# Tuning a nanobody against an Hpt domain-containing protein

The target was an Hpt domain-containing protein from Cohaesibacter: MIEQLRALIKRHCTTLGQELAEIDLSLTRLHCAGDQCQHIAIEAADRAHKVKGSSGTIGFNEISQSAAKLERYLKELGNTAGPITQEQEIRIEALFSDLKDLVEEASPEQSTLYDAQIPAFQNRK

The starting binder was a nanobody of 114 residues: QVQLVESGGGLVQVGGSLRLSCVVSGSYSLFSVYGWYRQAPGKRREMVADIFSFGSTEYAGSVKGRFTISRDNAKKTSYLQMNNVKPEDTGVYYCRLNRDETYWGQGTQVTVSS

Predicted structure:
């Protein structure tokens, strides 16, 4: 039980880099104009949502919260008409950099679930 | 009014190293792909490496593990670090910026000698 949980935690850490790369690829397309920018922002928000949900579930609360901030901002952009402004570019860069820094420093031991006592949980319900 | 200026080309011995730079002048957007492409005499221009807005990279198979692309967004500059160069790396290297349009530099010659 605990070894299976730790294996899941380790796998999450190893896949986070690929998830961020997919967000980077989506965000790079924001050089567009008009309605395509709104659609692209929503696609990137959906990818950030995946990172938020999976990281929260596996006990990486700081990563989950950082991904949530990025998701919320990208959803706001997806509801805003017009091209991406320089101020919006700077904000996206800051939010993505915050998330990227957390992901680069992540280790399995940082998960709140890393030291769970599985027999104690099972006995207590 | 976007211009790309490559530098750092020249003669390098087989197995040696060389670093290419590409500076963007004019308007700038963070959301862009820098690329390095090359063309040997009599051949078509081919992709060498791409780097996306926040650092994700792609490489041609022939250079993977030997070349490293990087970008410095504050300096509006892309770099191509070429290590362990081979004769087939000889050619004109072009900086590419893909943004609202595709922009090309004028090219810098790299010649690998034995």

The site lay mostly on target helices, mixing acidic D24, E89 and E93, polar T28 and H31, and hydrophobic residues such as L25, L27 and F96. The binder met it mainly through two loops, CDR1 (S29 to F31) and CDR2 (F52 to S56), with R99 reaching in from CDR3. Numbering is sequential along each chain and follows no antibody scheme.

All structures and outcomes here came from computation, not from an assay. Each candidate was built on and compared with the best design so far, called the reference.

## 1. S32H/S53Q

Once S32H/S53Q was made, the binder was predicted to grip more loosely than the starting design, which remained the reference. Binder S53 had hydrogen-bonded to target T28 through its hydroxyl and to D24 through its backbone. Glutamine lost both bonds, perhaps because it was too long, while H32, like the serine before it, only grazed target T28. Binder S29 and R99 also lost their hydrogen bonds.

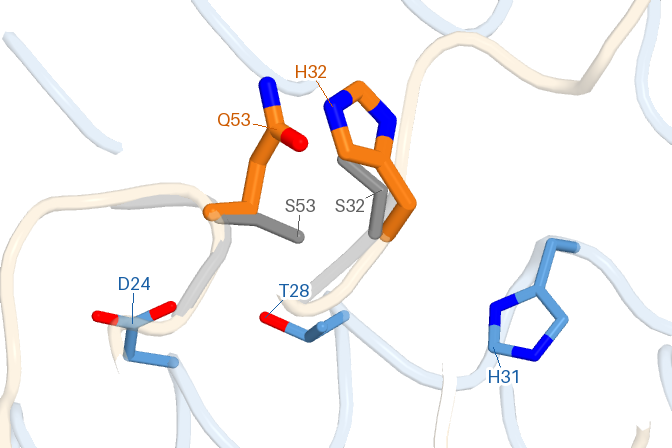
S32H/S53Q near target D24, T28 and H31, with old side chains in gray, new ones in orange and target residues in blue. In every panel, a dashed line is a polar contact in that particular model; only those that persist from model to model count as bonds in the text.

## 2. V33H/R99Q

The V33H/R99Q changes left predicted affinity about the same and were not kept. Histidine rested against target T28, which valine had only brushed. Binder position 99 kept its bond to target H31, made through the backbone and so apparently not reliant on arginine.

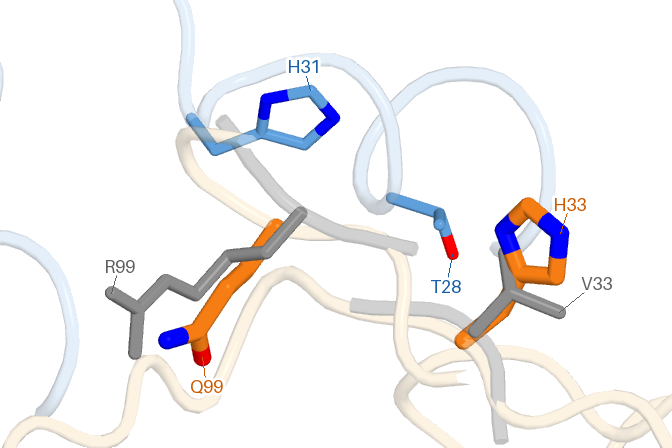
V33H/R99Q beside target T28 and H31.

## 3. F52Y/F54Y

Carrying F52Y/F54Y, the binder formed a far weaker predicted interaction than the reference. Binder F52 had lain against target L25 and T28, and F54 against D24, L27, E93 and F96. Tyrosine adds a hydroxyl, which is costly to bury without a partner, but the candidate could not be placed reliably, leaving it unclear which ring was responsible.

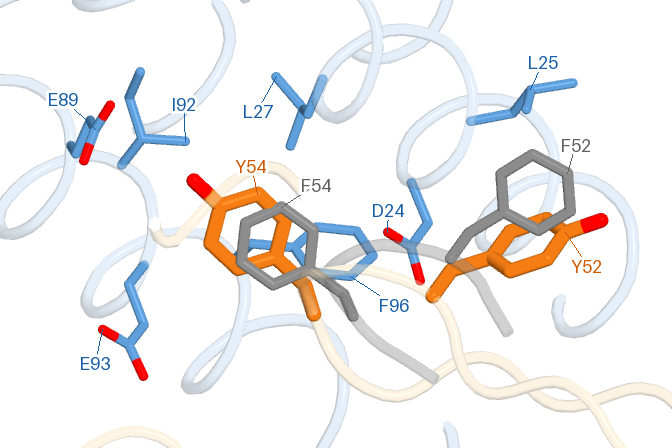
F52Y/F54Y among target residues including D24, L25, L27, E93 and F96.

## 4. F31T/F54L

For F31T/F54L, the computed call was far worse. Binder F31 had spanned target T28, L30, H31, E89 and I92, while F54 covered the neighboring patch. Replacing both rings with smaller side chains probably removed too much hydrophobic surface, though no trustworthy pose emerged to show it.

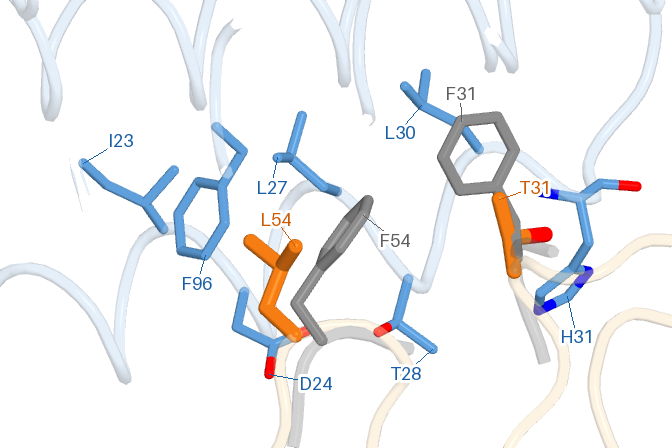
F31T/F54L laid onto the reference pose, near target D24, L27, T28, L30, H31 and F96.

## 5. L30K/V33Q

Introducing L30K/V33Q sharply lowered predicted affinity. Binder L30 had leaned on target E93, and V33 had scarcely reached the target. Lysine might seem a natural partner for glutamate, but that acid also has a carbon stem that may suit a nonpolar neighbor. With the new pose uncertain, this remained a guess.

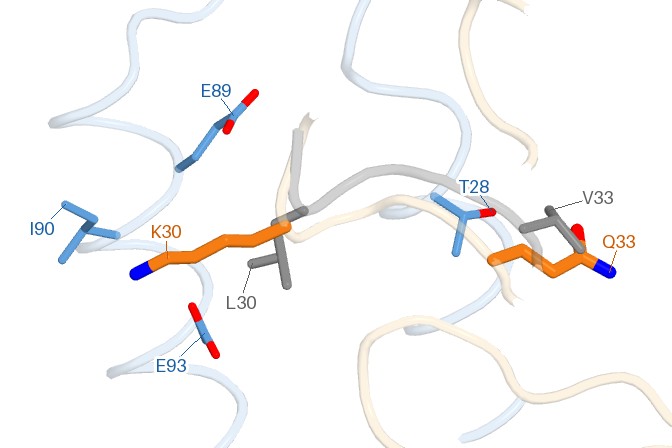
L30K/V33Q with target T28, E89, I90 and E93.

## 6. F52I/S56D

With F52I/S56D in place, the binder was expected to hold far more loosely, and it had no dependable pose. Binder S56 had hydrogen-bonded to target D24, so aspartate probably brought two negative charges together. Removing the ring that met target L25 and T28 may have added to the loss.

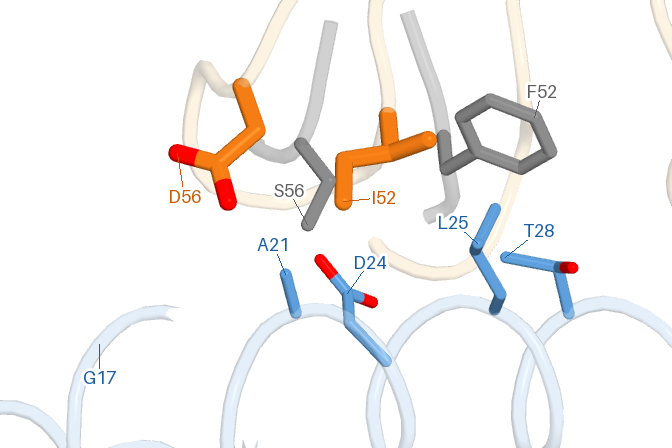
F52I/S56D near target A21, D24, L25 and T28.

## 7. L30N/S53Q

Within the binder, L30N/S53Q greatly decreased predicted affinity. It replaced the leucine beside target E93 with a polar amide and again removed the serine hydroxyl that bonded to target T28. Both loops may have been disturbed, but the new contacts could not be established.

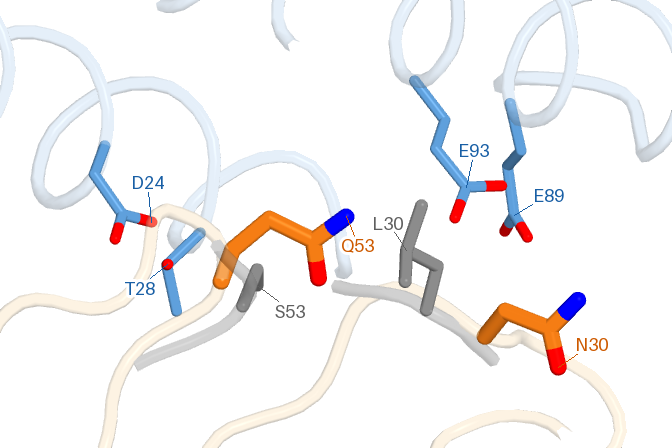
L30N/S53Q laid onto the reference pose, with target D24, T28, E89 and E93.

## 8. L30I/F52Y

With L30I/F52Y, the predicted interaction was stronger, and this candidate became the reference. Binder I30 lay against both target E89 and E93, whereas leucine had packed only against E93, although the backbone bond to E89 was lost. Binder Y52 preserved the ring's contacts with target L25 and T28.

Neither change could take sole credit. Still, tyrosine was acceptable at 52 here, suggesting that F54Y had been the trouble in candidate 3.

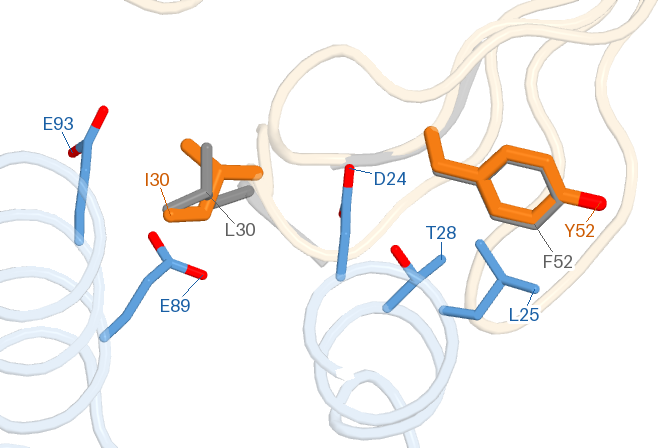
L30I/F52Y beside target D24, L25, T28, E89 and E93.

## 9. F31L/S56T

The prediction for F31L/S56T was better, and both changes joined L30I/F52Y in the reference. Threonine kept serine's hydrogen bonds to target D24 and, with its extra methyl group, also reached L25. Binder L31 touched less than phenylalanine had, retaining only target L30 and E89.

Nearby, binder I30 regained its backbone bond to target E89 and met I90, while binder F54 reached target I92. The smaller residue at 31 may have let its neighbors settle closer, though its effect was not isolated.

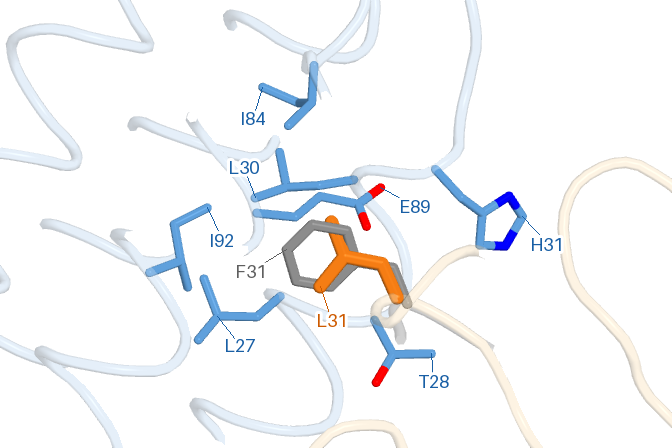
F31L among target L27, T28, L30, H31, I84, E89 and I92.

## 10. I30V/L31I

Introducing I30V/L31I lowered predicted affinity by a large margin. Binder V30 lost the contacts with target E89, I90 and E93, and I31 found no lasting partner. The pose shifted, with binder Y52 leaving target T28 for A21 and D24. Both replacements were hydrophobic, so length and branching seemed to matter too.

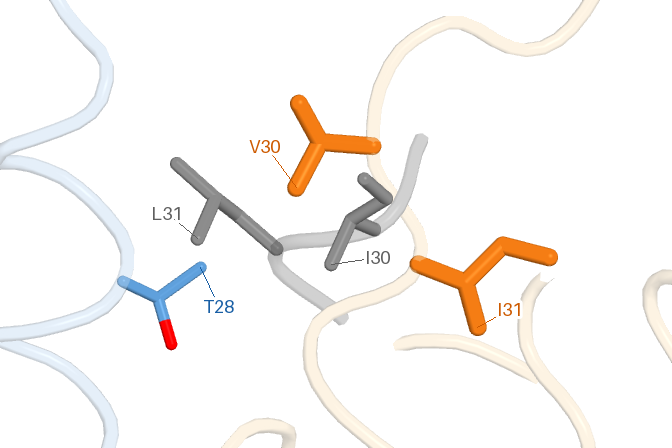
I30V/L31I near target T28, with the reference binder laid onto the new pose.

## 11. S32R/T56S

Once S32R/T56S was made, the modelled grip was far looser. Serine at 56 still bonded to target D24 but gave up packing against A21 and L25. Binder R32 reached target H31, while R99 lost its bond to that histidine and I30 left target I90. Crowding by arginine, the missing methyl group, or both could have been responsible.

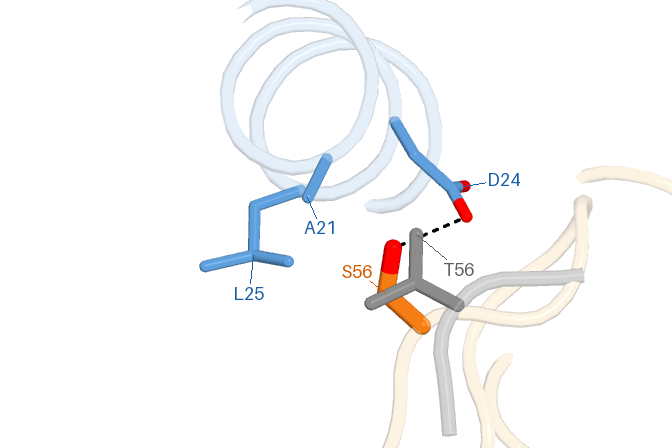
T56S beside target A21, D24 and L25.

## 12. L31Y/D100S

The L31Y/D100S pair greatly decreased computed affinity. Tyrosine spread beyond leucine's footprint onto target L27, T28, H31 and I92 and added hydrogen bonds, while binder position 100 stayed marginal. However, binder I30 and F54 lost the contacts they had gained in candidate 9. The large ring may have gained its contacts at its neighbors' expense.

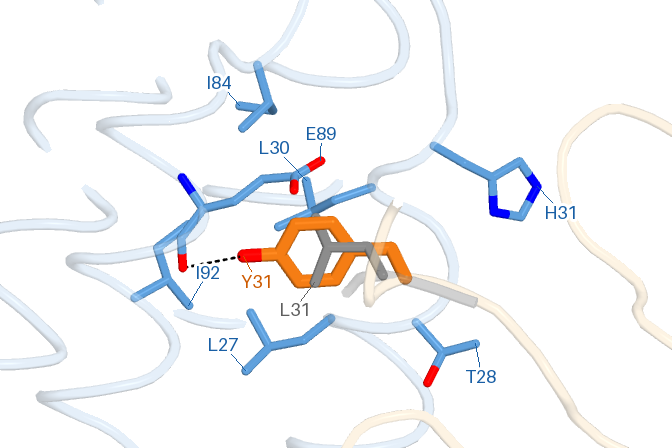
L31Y among target L27, T28, L30, H31, I84, E89 and I92.

## 13. F54D/G55N

Carrying F54D/G55N, the binder had a far weaker predicted interaction and no reliable placement. Aspartate put a negative charge where a ring had sat among target D24, L27, I92, E93 and F96, a likely mismatch for acidic and oily neighbors alike. Asparagine may also have strained the loop where glycine's backbone had bonded to target D24.

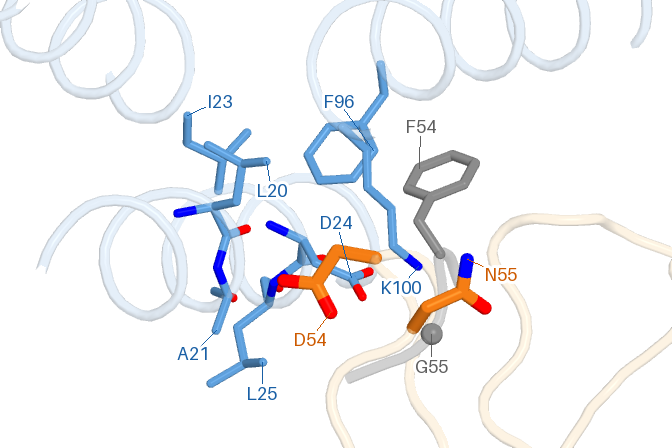
F54D/G55N laid onto the reference pose, near target residues including D24, F96 and K100.

## 14. G55R/T56G

For G55R/T56G, the computed verdict was far worse. Both original residues had bonded to target D24 through their backbones. The changes added bulk at 55 and stripped the hydroxyl and methyl from 56, plausibly spoiling that fit despite arginine's favorable charge. The pose was too uncertain to confirm this.

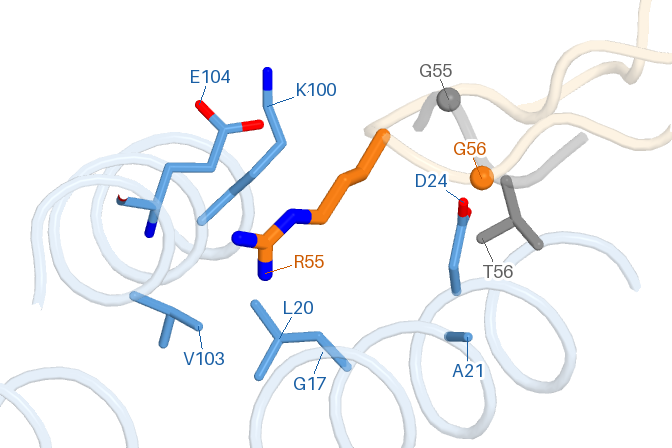
G55R/T56G near target residues including A21, D24, K100 and E104.

## 15. I30L/S32P

Introducing I30L/S32P cut predicted affinity steeply. Leucine at binder position 30 still touched target E89 but lost the backbone bond to it, along with I90 and E93. Proline made no stable contact and may have distorted CDR1. Binder L31, S53 and T56 lost contacts too, and a new salt bridge from R99 to target E89 evidently did not compensate.

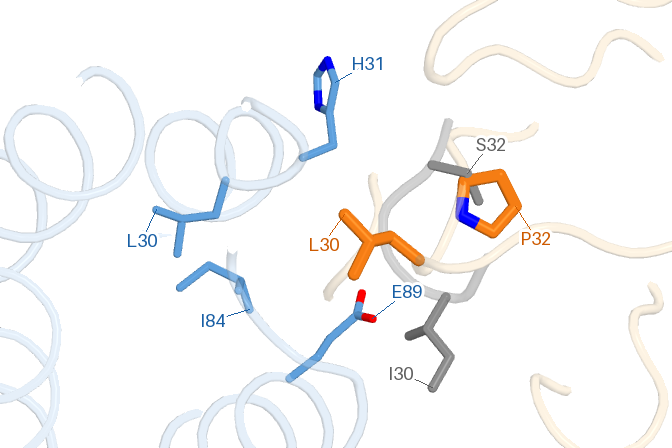
I30L/S32P near target L30, H31, I84 and E89, with the reference binder laid onto the new pose.

## 16. L31Y/F54L

After L31Y/F54L, the binder was predicted to grip far more loosely, with no credible pose. Leucine may have underfilled the space F54 had occupied by target L27, I92 and F96, while tyrosine added bulk near target L30 and E89. Each change had already appeared in a much poorer candidate, but neither was tested alone.

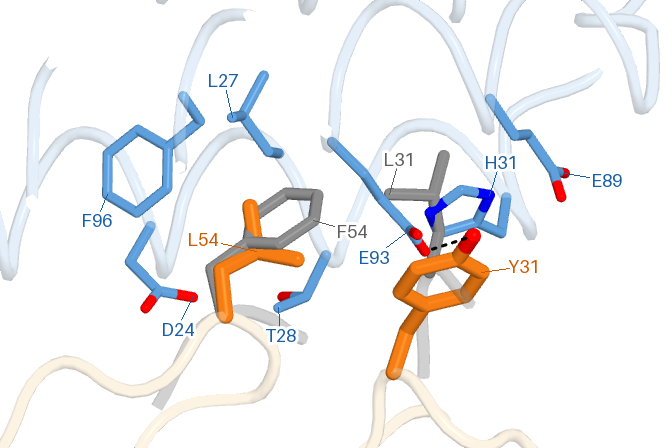
L31Y/F54L with target D24, L27, T28, H31, E89, E93 and F96.

## 17. S29G/T56D

Within the binder, S29G/T56D strongly decreased predicted affinity and left the pose unresolved. Glycine removed the hydroxyl that had bonded to target E89. As in candidate 6, aspartate at 56 would have faced target D24, making repulsion a likely contributor.

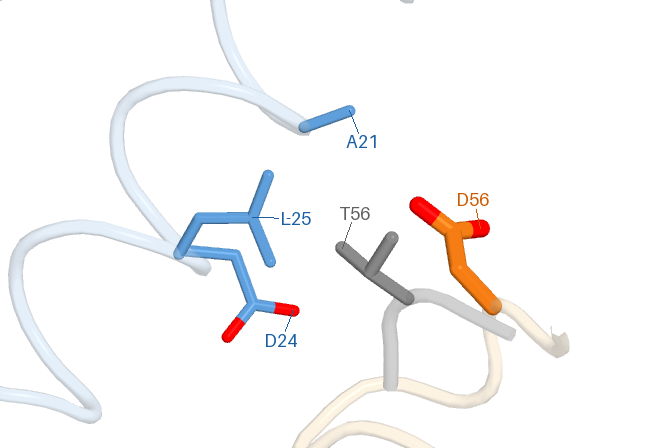
T56D beside target A21, D24 and L25.

## 18. S53A/D100K

Carrying S53A/D100K, the binder formed a weaker predicted interaction than the reference. Alanine kept the backbone bonds to target D24 and T28 but lacked serine's hydroxyl bond to T28. Binder K100 only skimmed target H31 and A33, and I30 lost touch with target I90. The missing hydroxyl was a plausible cause, though not an isolated one.

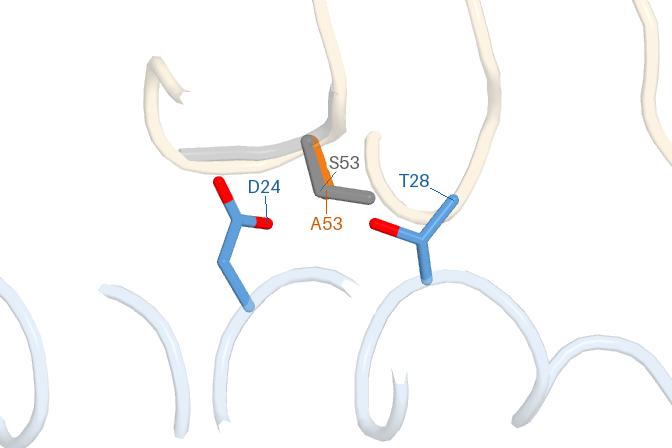
S53A beside target D24 and T28.

## What this target wants from a binder

The best design was candidate 9, carrying L30I/F31L/F52Y/S56T and predicted to bind far better than the start: QVQLVESGGGLVQVGGSLRLSCVVSGSYSILSVYGWYRQAPGKRREMVADIYSFGTTEYAGSVKGRFTISRDNAKKTSYLQMNNVKPEDTGVYYCRLNRDETYWGQGTQVTVSS

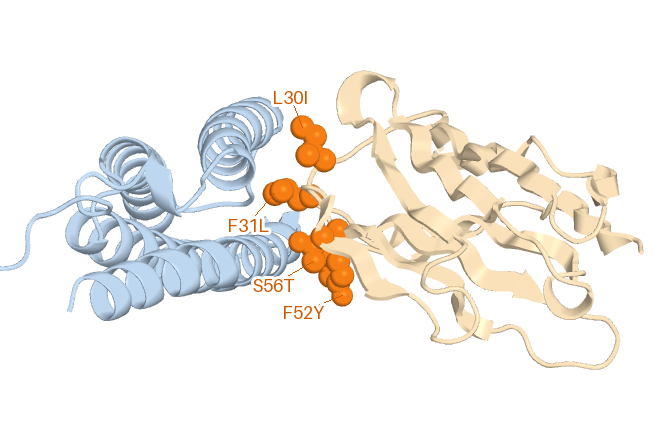
The final complex, with the target in pale blue, the binder in pale orange and the side chains that differ from the start as orange spheres.

The predictions favored a CDR2 that hydrogen-bonded to target D24 through the backbone of binder residues 53 to 56. The preferred side chains were an aromatic ring at 52 over target L25 and T28, serine at 53 to bond with T28, phenylalanine at 54 against L27, I92 and F96, glycine at 55, and threonine at 56 to bond with D24 while touching A21 and L25.

In CDR1, they favored serine at 29 bonded to target E89, isoleucine at 30 across E89, I90 and E93, and leucine at 31 against target L30 and E89. Because changes came in pairs, these individual preferences remained inferences.

The predictions argued against acids at binder positions 54 and 56, any tested substitute for F54 or G55, polar residues at 30, and bulky residues or proline at 32. Extra contacts at one position were no guarantee of improvement: the favored design kept both loops seated together.